User: The target is a plasmid stabilization protein from Candidatus Woykebacteria.

Target sequence: MIVRITRRAEKELEALAPTIRAKVWKHIHTLETFPYPKGSVKLKGSGDIYRIRVGNYRILYIPNKNKISVMRIRHRREAYR

Starting minibinder: GEEEEEEEEGEDGISRREISEILAEYFVAEFMESLGLDVEDEEAFERIRSRYSRAFINFVRKQGRLGRNYSAAEFSDLFIRKILQ

Structure prediction before any mutation:
């Protein structure tokens, strides 16, 4: 699988503390070999967006054929409204 | 190490608005590629996103109302075909 990381996700990665950034990067690298690792969940109604949890962060990605697009590296959803 | 325990949030950690924004960002990158543009060109990315993202999101919602459940790639391809024709 070819993994593409969007500019948004790259900036989010850069903003992480070094320890969690390394852990997140390891999970992203694993997607080259295992695009649906255990713990990956397809979000309903989402056009095939998948989520992996890494600590308090989530990797949101879209697999398509031989490509995986990493769209977001985000913290757990904060309270909203 | 081992498996993280699921700090269970369910799928409620990701809003429908955020899903729509992610789908739109995916579409913009695909559209730039179809035009032969460099997806790393941030100015071009922002210009296309600003111009088309709302229409793309409305397109996705309309397909959902019609019971069509496409992948992100399928939504993008269908919408790009509409723009280029």
């Amino acid at each position: 699988m070819i993994v593409r990381i969007t500019r948004r996700a790259e900036k989010e990665l850069e903003a992480l503390a070094p320890t969690i950034r390394a852990k997140v990067w390891k999970h992203i690298h694993t997607l080259e070999t295992f695009p649906y690792p255990k713990g990956s969940v397809k979000l309903k109604g989402s056009g095939d967006i998948y989520r992996i949890r890494v600590g308090n962060y989530r990797i949101l990605y879209i697999p398509n054929k031989n490509k995986i697009s990493v769209m977001r590296i985000r913290h757990r959803r904060e309270a909203y409204r | 190490g081992e498996e993280e325990e699921e700090e269970e949030e369910g799928e409620d950690g990701i809003s429908r608005r955020e899903i729509s924004e992610i789908l739109a960002e995916y579409f913009v990158a695909e559209f730039m590629e179809s035009l032969g543009l460099d997806v790393e060109d941030e100015e071009a990315f922002e210009r296309i996103r600003s111009r088309y993202s709302r229409a793309f999101i409305n397109f996705v919602r309309k397909q959902g109302r019609l019971g069509r459940n496409y992948s992100a790639a399928e939504f993008s391809d269908l919408f790009i075909r509409k723009i280029l024709q």

The structures and binding outcomes are all predictions, with no affinity measurements behind them.

The first candidate changes the binder's E to A at position 11, S to A at 15, E to V at 21 and E to K at 42. E21 pairs with target R72, and E42 with target R7 and K11. What happens?

Reply: Predicted binding is about unchanged, so the starting design stays the parent. The pose shifts and those salt bridges disappear, so they seem dispensable here.

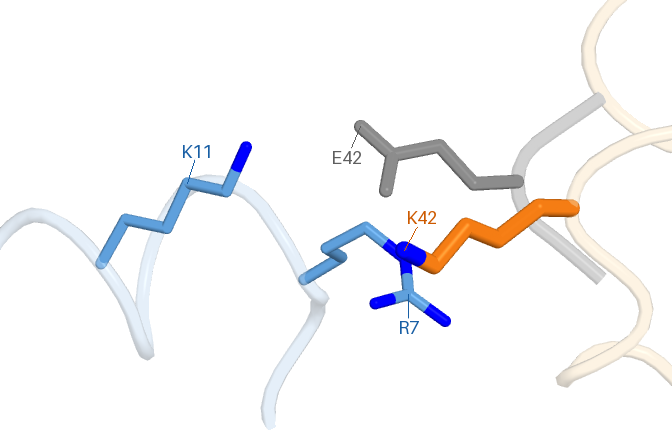
E to K at position 42 is shown beside target R7 and K11, with the old side chain gray, the new orange and the target blue. Throughout, dashed lines are the polar contacts of just the one model drawn; the discussion ignores those that don't recur across predictions.

User: What about E to K at position 6, E to D at 9, I to Q at 22 and A to P at 72? I22 rests against target I49, M71 and R72; A72 makes a backbone hydrogen bond with target G47.

Reply: This is predicted to diminish binding sharply, and no reliable pose emerges. Glutamine probably suits that greasy patch poorly, and proline cannot donate a backbone hydrogen bond.

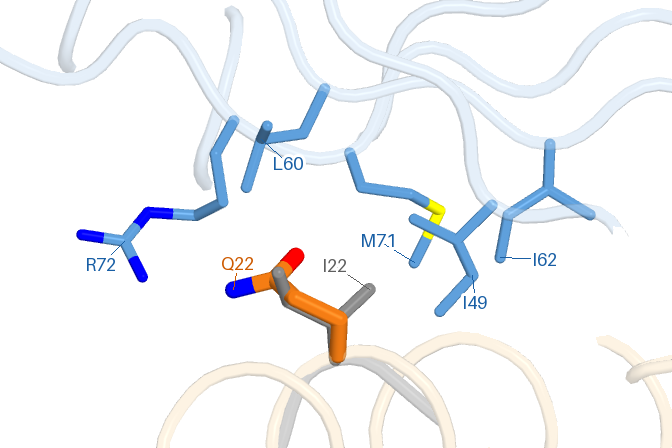
I to Q at position 22 appears with target I49, M71 and R72.

User: Next are E to L at position 25, Y to H at 26, Y to H at 70 and A to L at 72. E25 pairs with target R8 and R72; Y26 lies against target I62, S69 and M71.

Reply: Binding is predicted to diminish greatly. L25 forms no salt bridges, H26 loses target S69, and L72 bonds to target D48 instead of G47. Any of these could contribute.

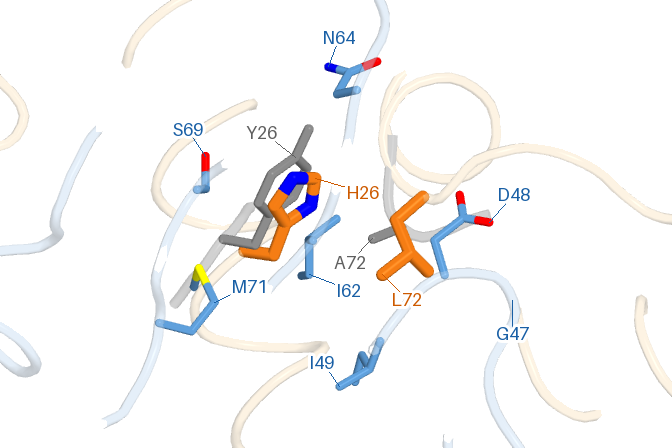
Y to H at position 26 and A to L at 72 appear with target G47, D48 and I62.

User: And G to I at position 10, Y to F at 26, G to L at 64 and F to Y at 75? Of these, only Y26 holds steady target contacts.

Reply: The set is predicted to boost binding and becomes the parent. I10 meets target K44, F26 adds target N64, and L64 and Y75 reach target S46, Y75 with a hydrogen bond. Broader packing probably helps, though no mutation can be singled out.

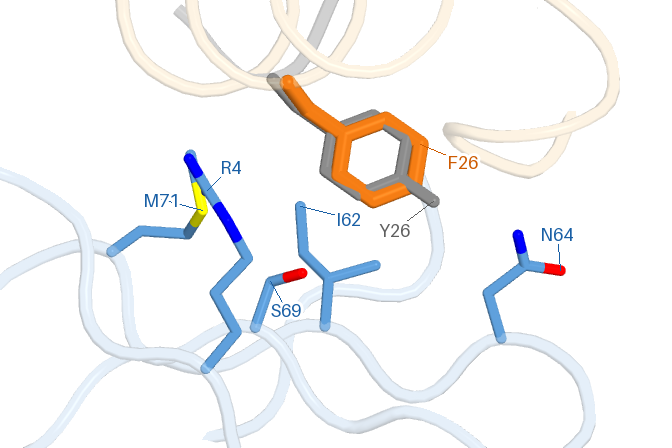
Y to F at position 26 appears with target I62, N64 and M71.

User: Consider E to D at position 18, E to R at 25, E to D at 33 and Y to F at 70. The glutamates pair with target R74, R72 and K67 respectively; Y70's backbone bonds to target G47.

Reply: These mutations are predicted to diminish binding. Only D18 keeps its bond, and R25 sits near target R8, suggesting repulsion.

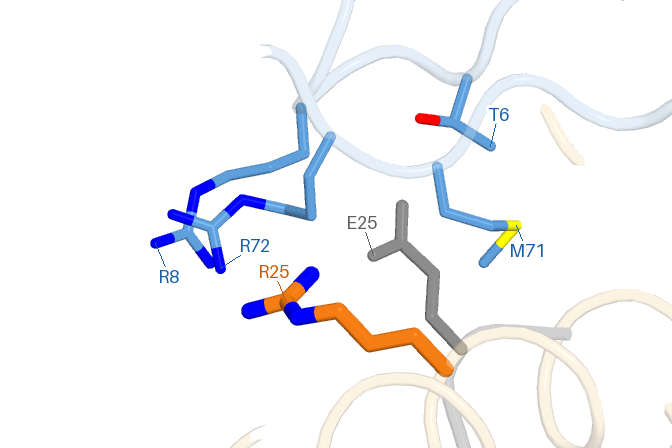
E to R at position 25 appears with target R8 and R72.

User: Suppose E to R at position 25 comes with A to G at 72, A to S at 73 and Y to I at 75? A72 and Y75 hold target G47 and S46.

Reply: Expect binding to diminish steeply. S73 bonds to target N64, but the hydrogen bonds to target S46 and G47 vanish, probably loosening the hold on that loop.

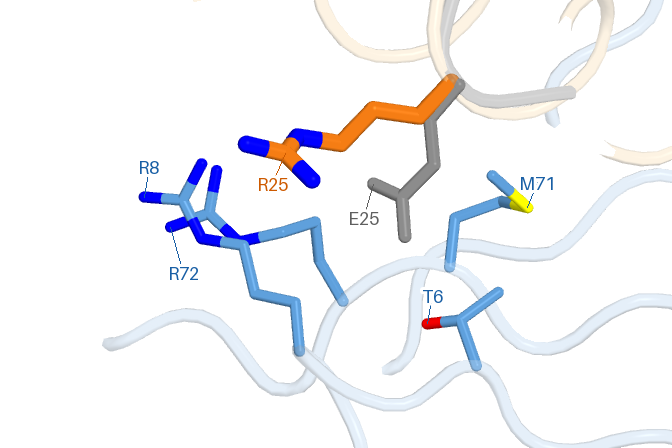
E to R at position 25 appears with target R8 and M71.

User: How about L to I at position 23, E to I at 25, E to K at 40 and A to V at 72? L23 touches target G47 and I49.

Reply: The candidate is predicted to diminish binding substantially. K40 pairs with target E10, but positions 70 and 72 lose their backbone bonds to target G47. Branched side chains may fit that loop badly.

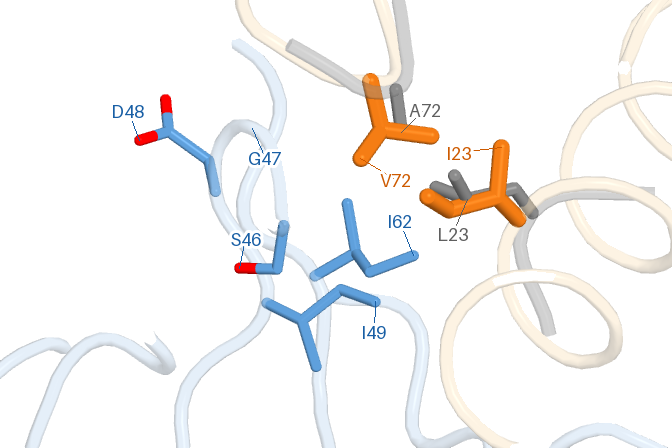
A to V at position 72 and L to I at 23 appear with target G47 and I49.

User: Take I to G at position 19, V to T at 39, Y to F at 70 and Y to N at 75. I19 contacts target I49, and the tyrosines bond to the target's S46–G47 loop.

Reply: Predicted binding diminishes heavily. G19 only grazes target I49, while F70 and N75 let go. Lost packing and hydrogen bonds likely add up.

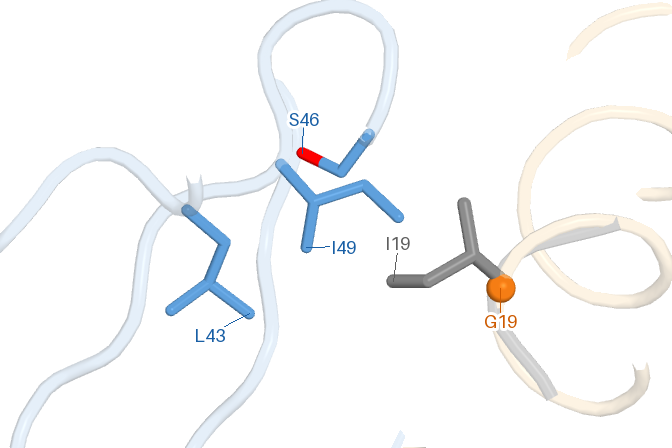
I to G at position 19 appears with target I49.

User: What of L to Y at position 23, F to Y at 26, E to M at 42 and Y to Q at 75? E42 pairs with target R7, and F26 covers target I62 and M71.

Reply: Together they are predicted to diminish binding. Y23 and Y26 add hydrogen bonds, but these apparently cannot offset losing the salt bridge, the target S46 contact at position 75 and the backbone bonds from 70 and 72 to target G47.

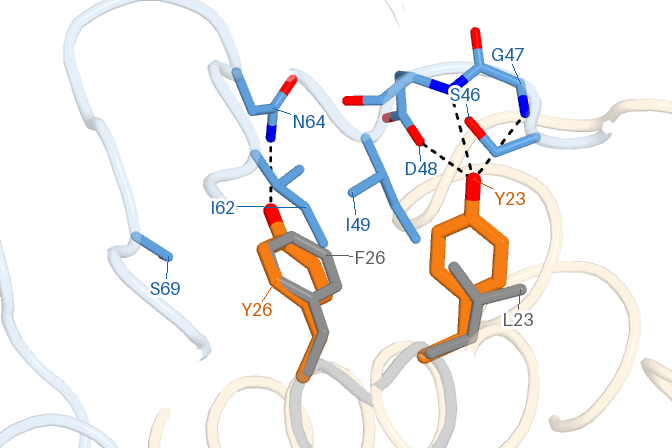
F to Y at position 26 and L to Y at 23 appear with target D48 and N64.

User: Now try G to E at position 13, E to W at 42, S to Q at 71 and Y to N at 75. G13 skims target R74; S71 touches target D48.

Reply: Binding is predicted to diminish markedly. E13 bonds to target R74, but N75 disengages and binder I10, I19 and Y70 lose contacts, suggesting a poorer overall fit.

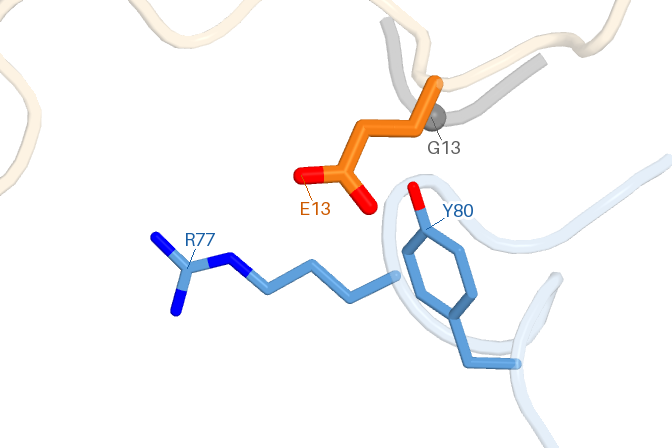
G to E at position 13 appears with target R77 and Y80.

User: And E to R at position 25, E to N at 33, E to I at 40 and S to Y at 71? E25 and E33 pair with target R72 and K67.

Reply: This is predicted to diminish binding severely. Both pairs break, and binder A72 trades target G47 for D48. R25 again neighbors target R8, a plausible liability.

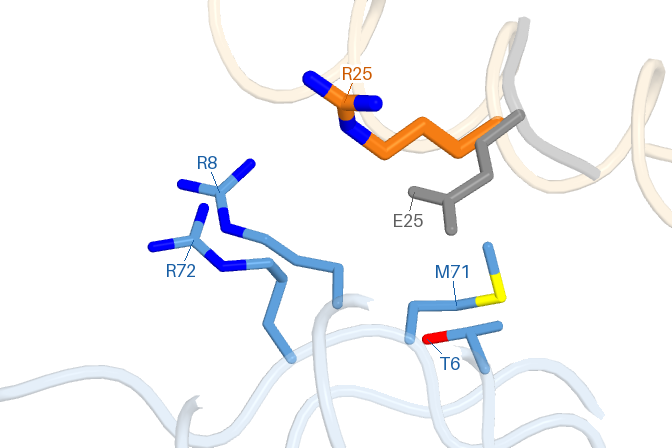
E to R at position 25 appears with target R8 and R72.

User: Another candidate has E to Q at position 30, E to D at 33, N to I at 69 and S to G at 71. Both glutamates pair with target K67; N69 bonds to target G45 and S46.

Reply: Binding is predicted to hold roughly level. I69 packs against the same residues, and both salt bridges go, so target K67 appears to matter little.

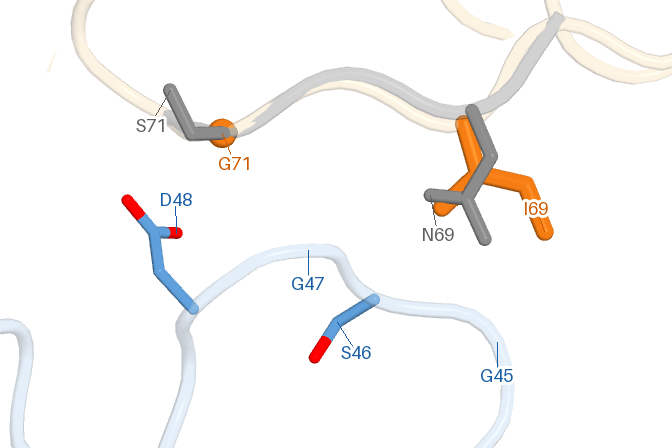
N to I at position 69 and S to G at 71 appear with target G45, S46 and D48.

User: What follows from G to M at position 13, E to D at 18, E to K at 33 and E to V at 42? The glutamates pair with target R74, K67 and R7.

Reply: They are predicted to diminish binding. Only D18 stays paired, and binder I10 and I19 lose their packing, which may be the greater cost.

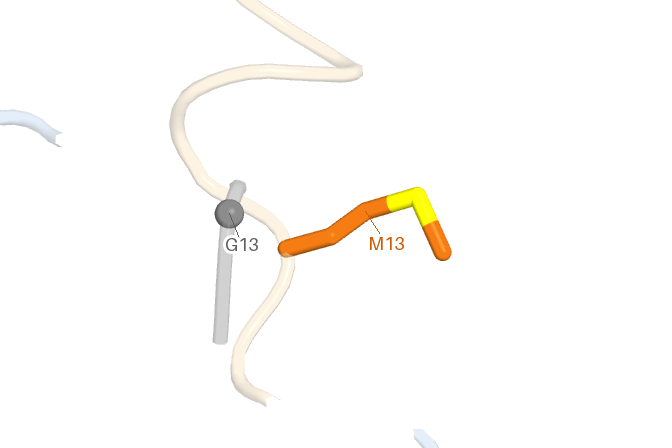
G to M at position 13 is shown with the old binder overlaid on the new pose.

User: Then S to L at position 20, E to D at 25, E to K at 33 and E to D at 46? E25 touches target M71 and R72, and E33 target K67; the others make no steady contact.

Reply: This combination is predicted to boost binding, making it the new parent. Binder E40 gains a salt bridge with target R4, yet D25 and K33 lose theirs and L20 makes no steady contact. The contacts do not explain the gain.

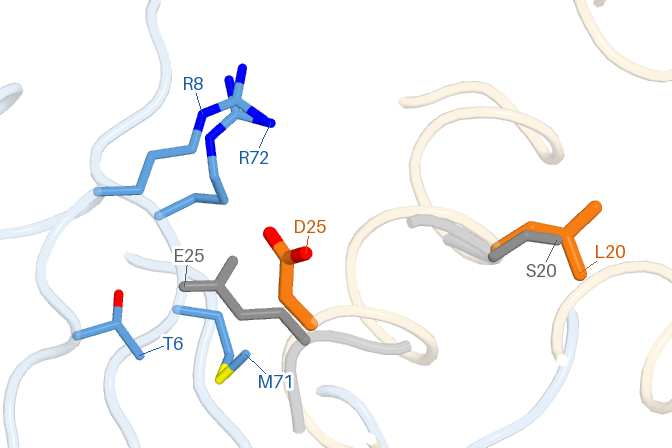
E to D at position 25 and S to L at 20 appear with target M71 and R72.

User: How do L to A at position 23, E to D at 42, A to T at 72 and Y to V at 75 fare? L23, A72 and Y75 all touch the target's S46–I49 loop.

Reply: Predicted binding diminishes. D42 still pairs with target R7, but A23 and V75 lose contact and T72 drops the backbone bond, again implicating the loop.

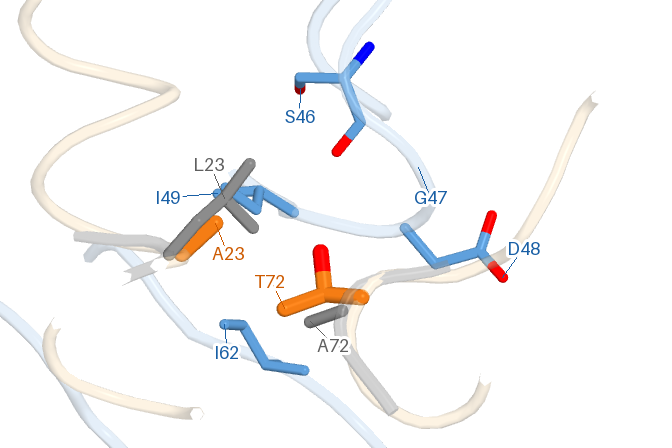
A to T at position 72 and L to A at 23 appear with target G47 and I49.

User: What about E to D at position 6, E to N at 7, S to T at 15 and I to V at 19? Only I19 has a steady partner, target I49.

Reply: Little change in binding is predicted. V19 keeps target I49 and adds S46, so a smaller hydrophobic residue seems adequate.

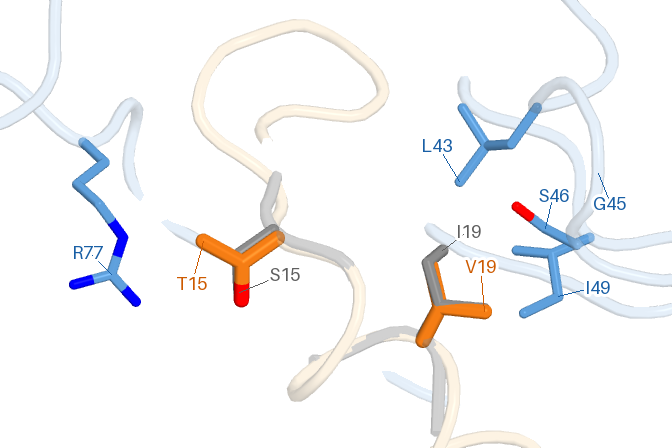
I to V at position 19 and S to T at 15 appear with target S46 and I49.

User: Consider I to R at position 10, E to A at 11, E to R at 18 and Y to A at 75. These touch target K44, L43, R74 and S46 respectively.

Reply: The mutations are predicted to diminish binding drastically. The pose shifts, those interactions go, and R18 approaches target R74 and R81, probably causing repulsion.

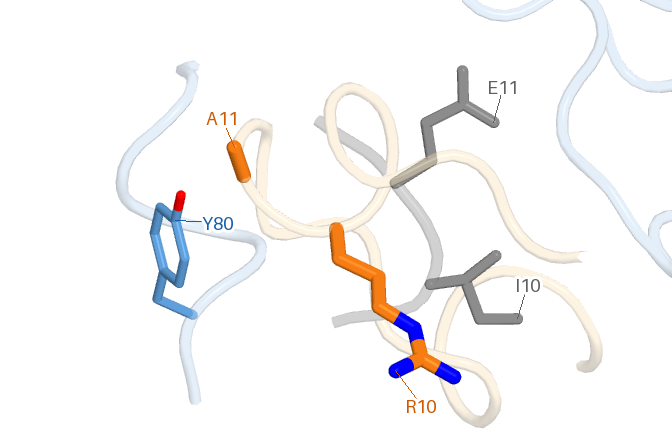
E to A at position 11 and I to R at 10 appear with target Y80, the old binder overlaid on the new pose.

User: And F to Y at position 26, N to R at 58, L to Q at 64 and Y to F at 75? F26 covers target I62, S69 and M71; Y75 bonds to target S46.

Reply: Binding is predicted to stay much the same. Y26 keeps that packing, and Q64 bonds to target G45. F75 loses its contact, so tyrosine's hydroxyl seems optional, unless Q64 compensates.

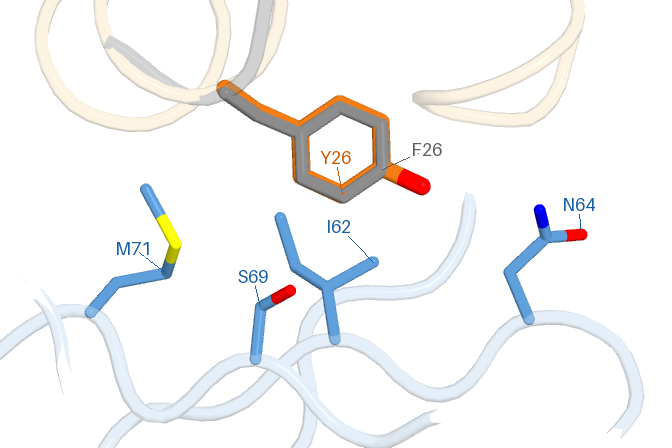
F to Y at position 26 appears with target I62, S69 and M71.

User: Which design is best overall, and what does this target want?

Reply: The best is the current parent, carrying I10, L20, D25, F26, K33, D46, L64 and Y75: GEEEEEEEEIEDGISRREILEILADFFVAEFMKSLGLDVEDEEAFDRIRSRYSRAFINFVRKQLRLGRNYSAAEYSDLFIRKILQ

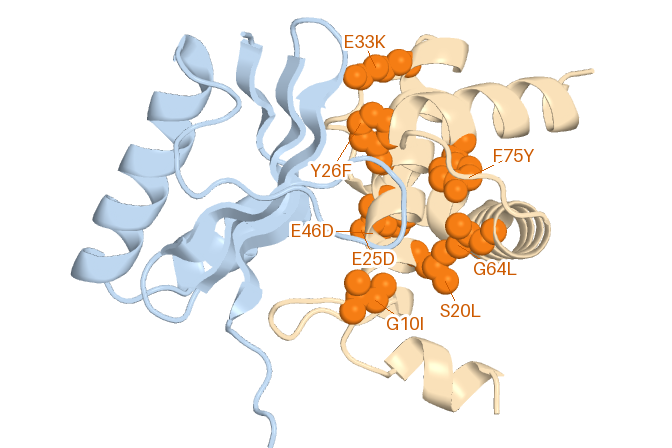
The whole complex shows the target in pale blue, the binder in pale orange and mutated side chains as orange spheres.

The predictions favor hydrophobic binder residues at 19, 22 and 23 around target I49, and phenylalanine or tyrosine at 26 over target I62 and M71. Beside the target's S46–G47 loop, they favor keeping Y70 and a small alanine at 72, both bonding through the backbone, with an aromatic ring at 75. Binder I10 and I14 add packing, while acidic residues at 12, 18, 40 and 42 complement the target's arginines.

They disfavor arginine at 18 or 25, a polar residue at 22, stripping the side chains at 19 or 23, and replacing A72. Salt bridges to target K67 look expendable. Because the mutations come in groups, each single-position preference remains an inference.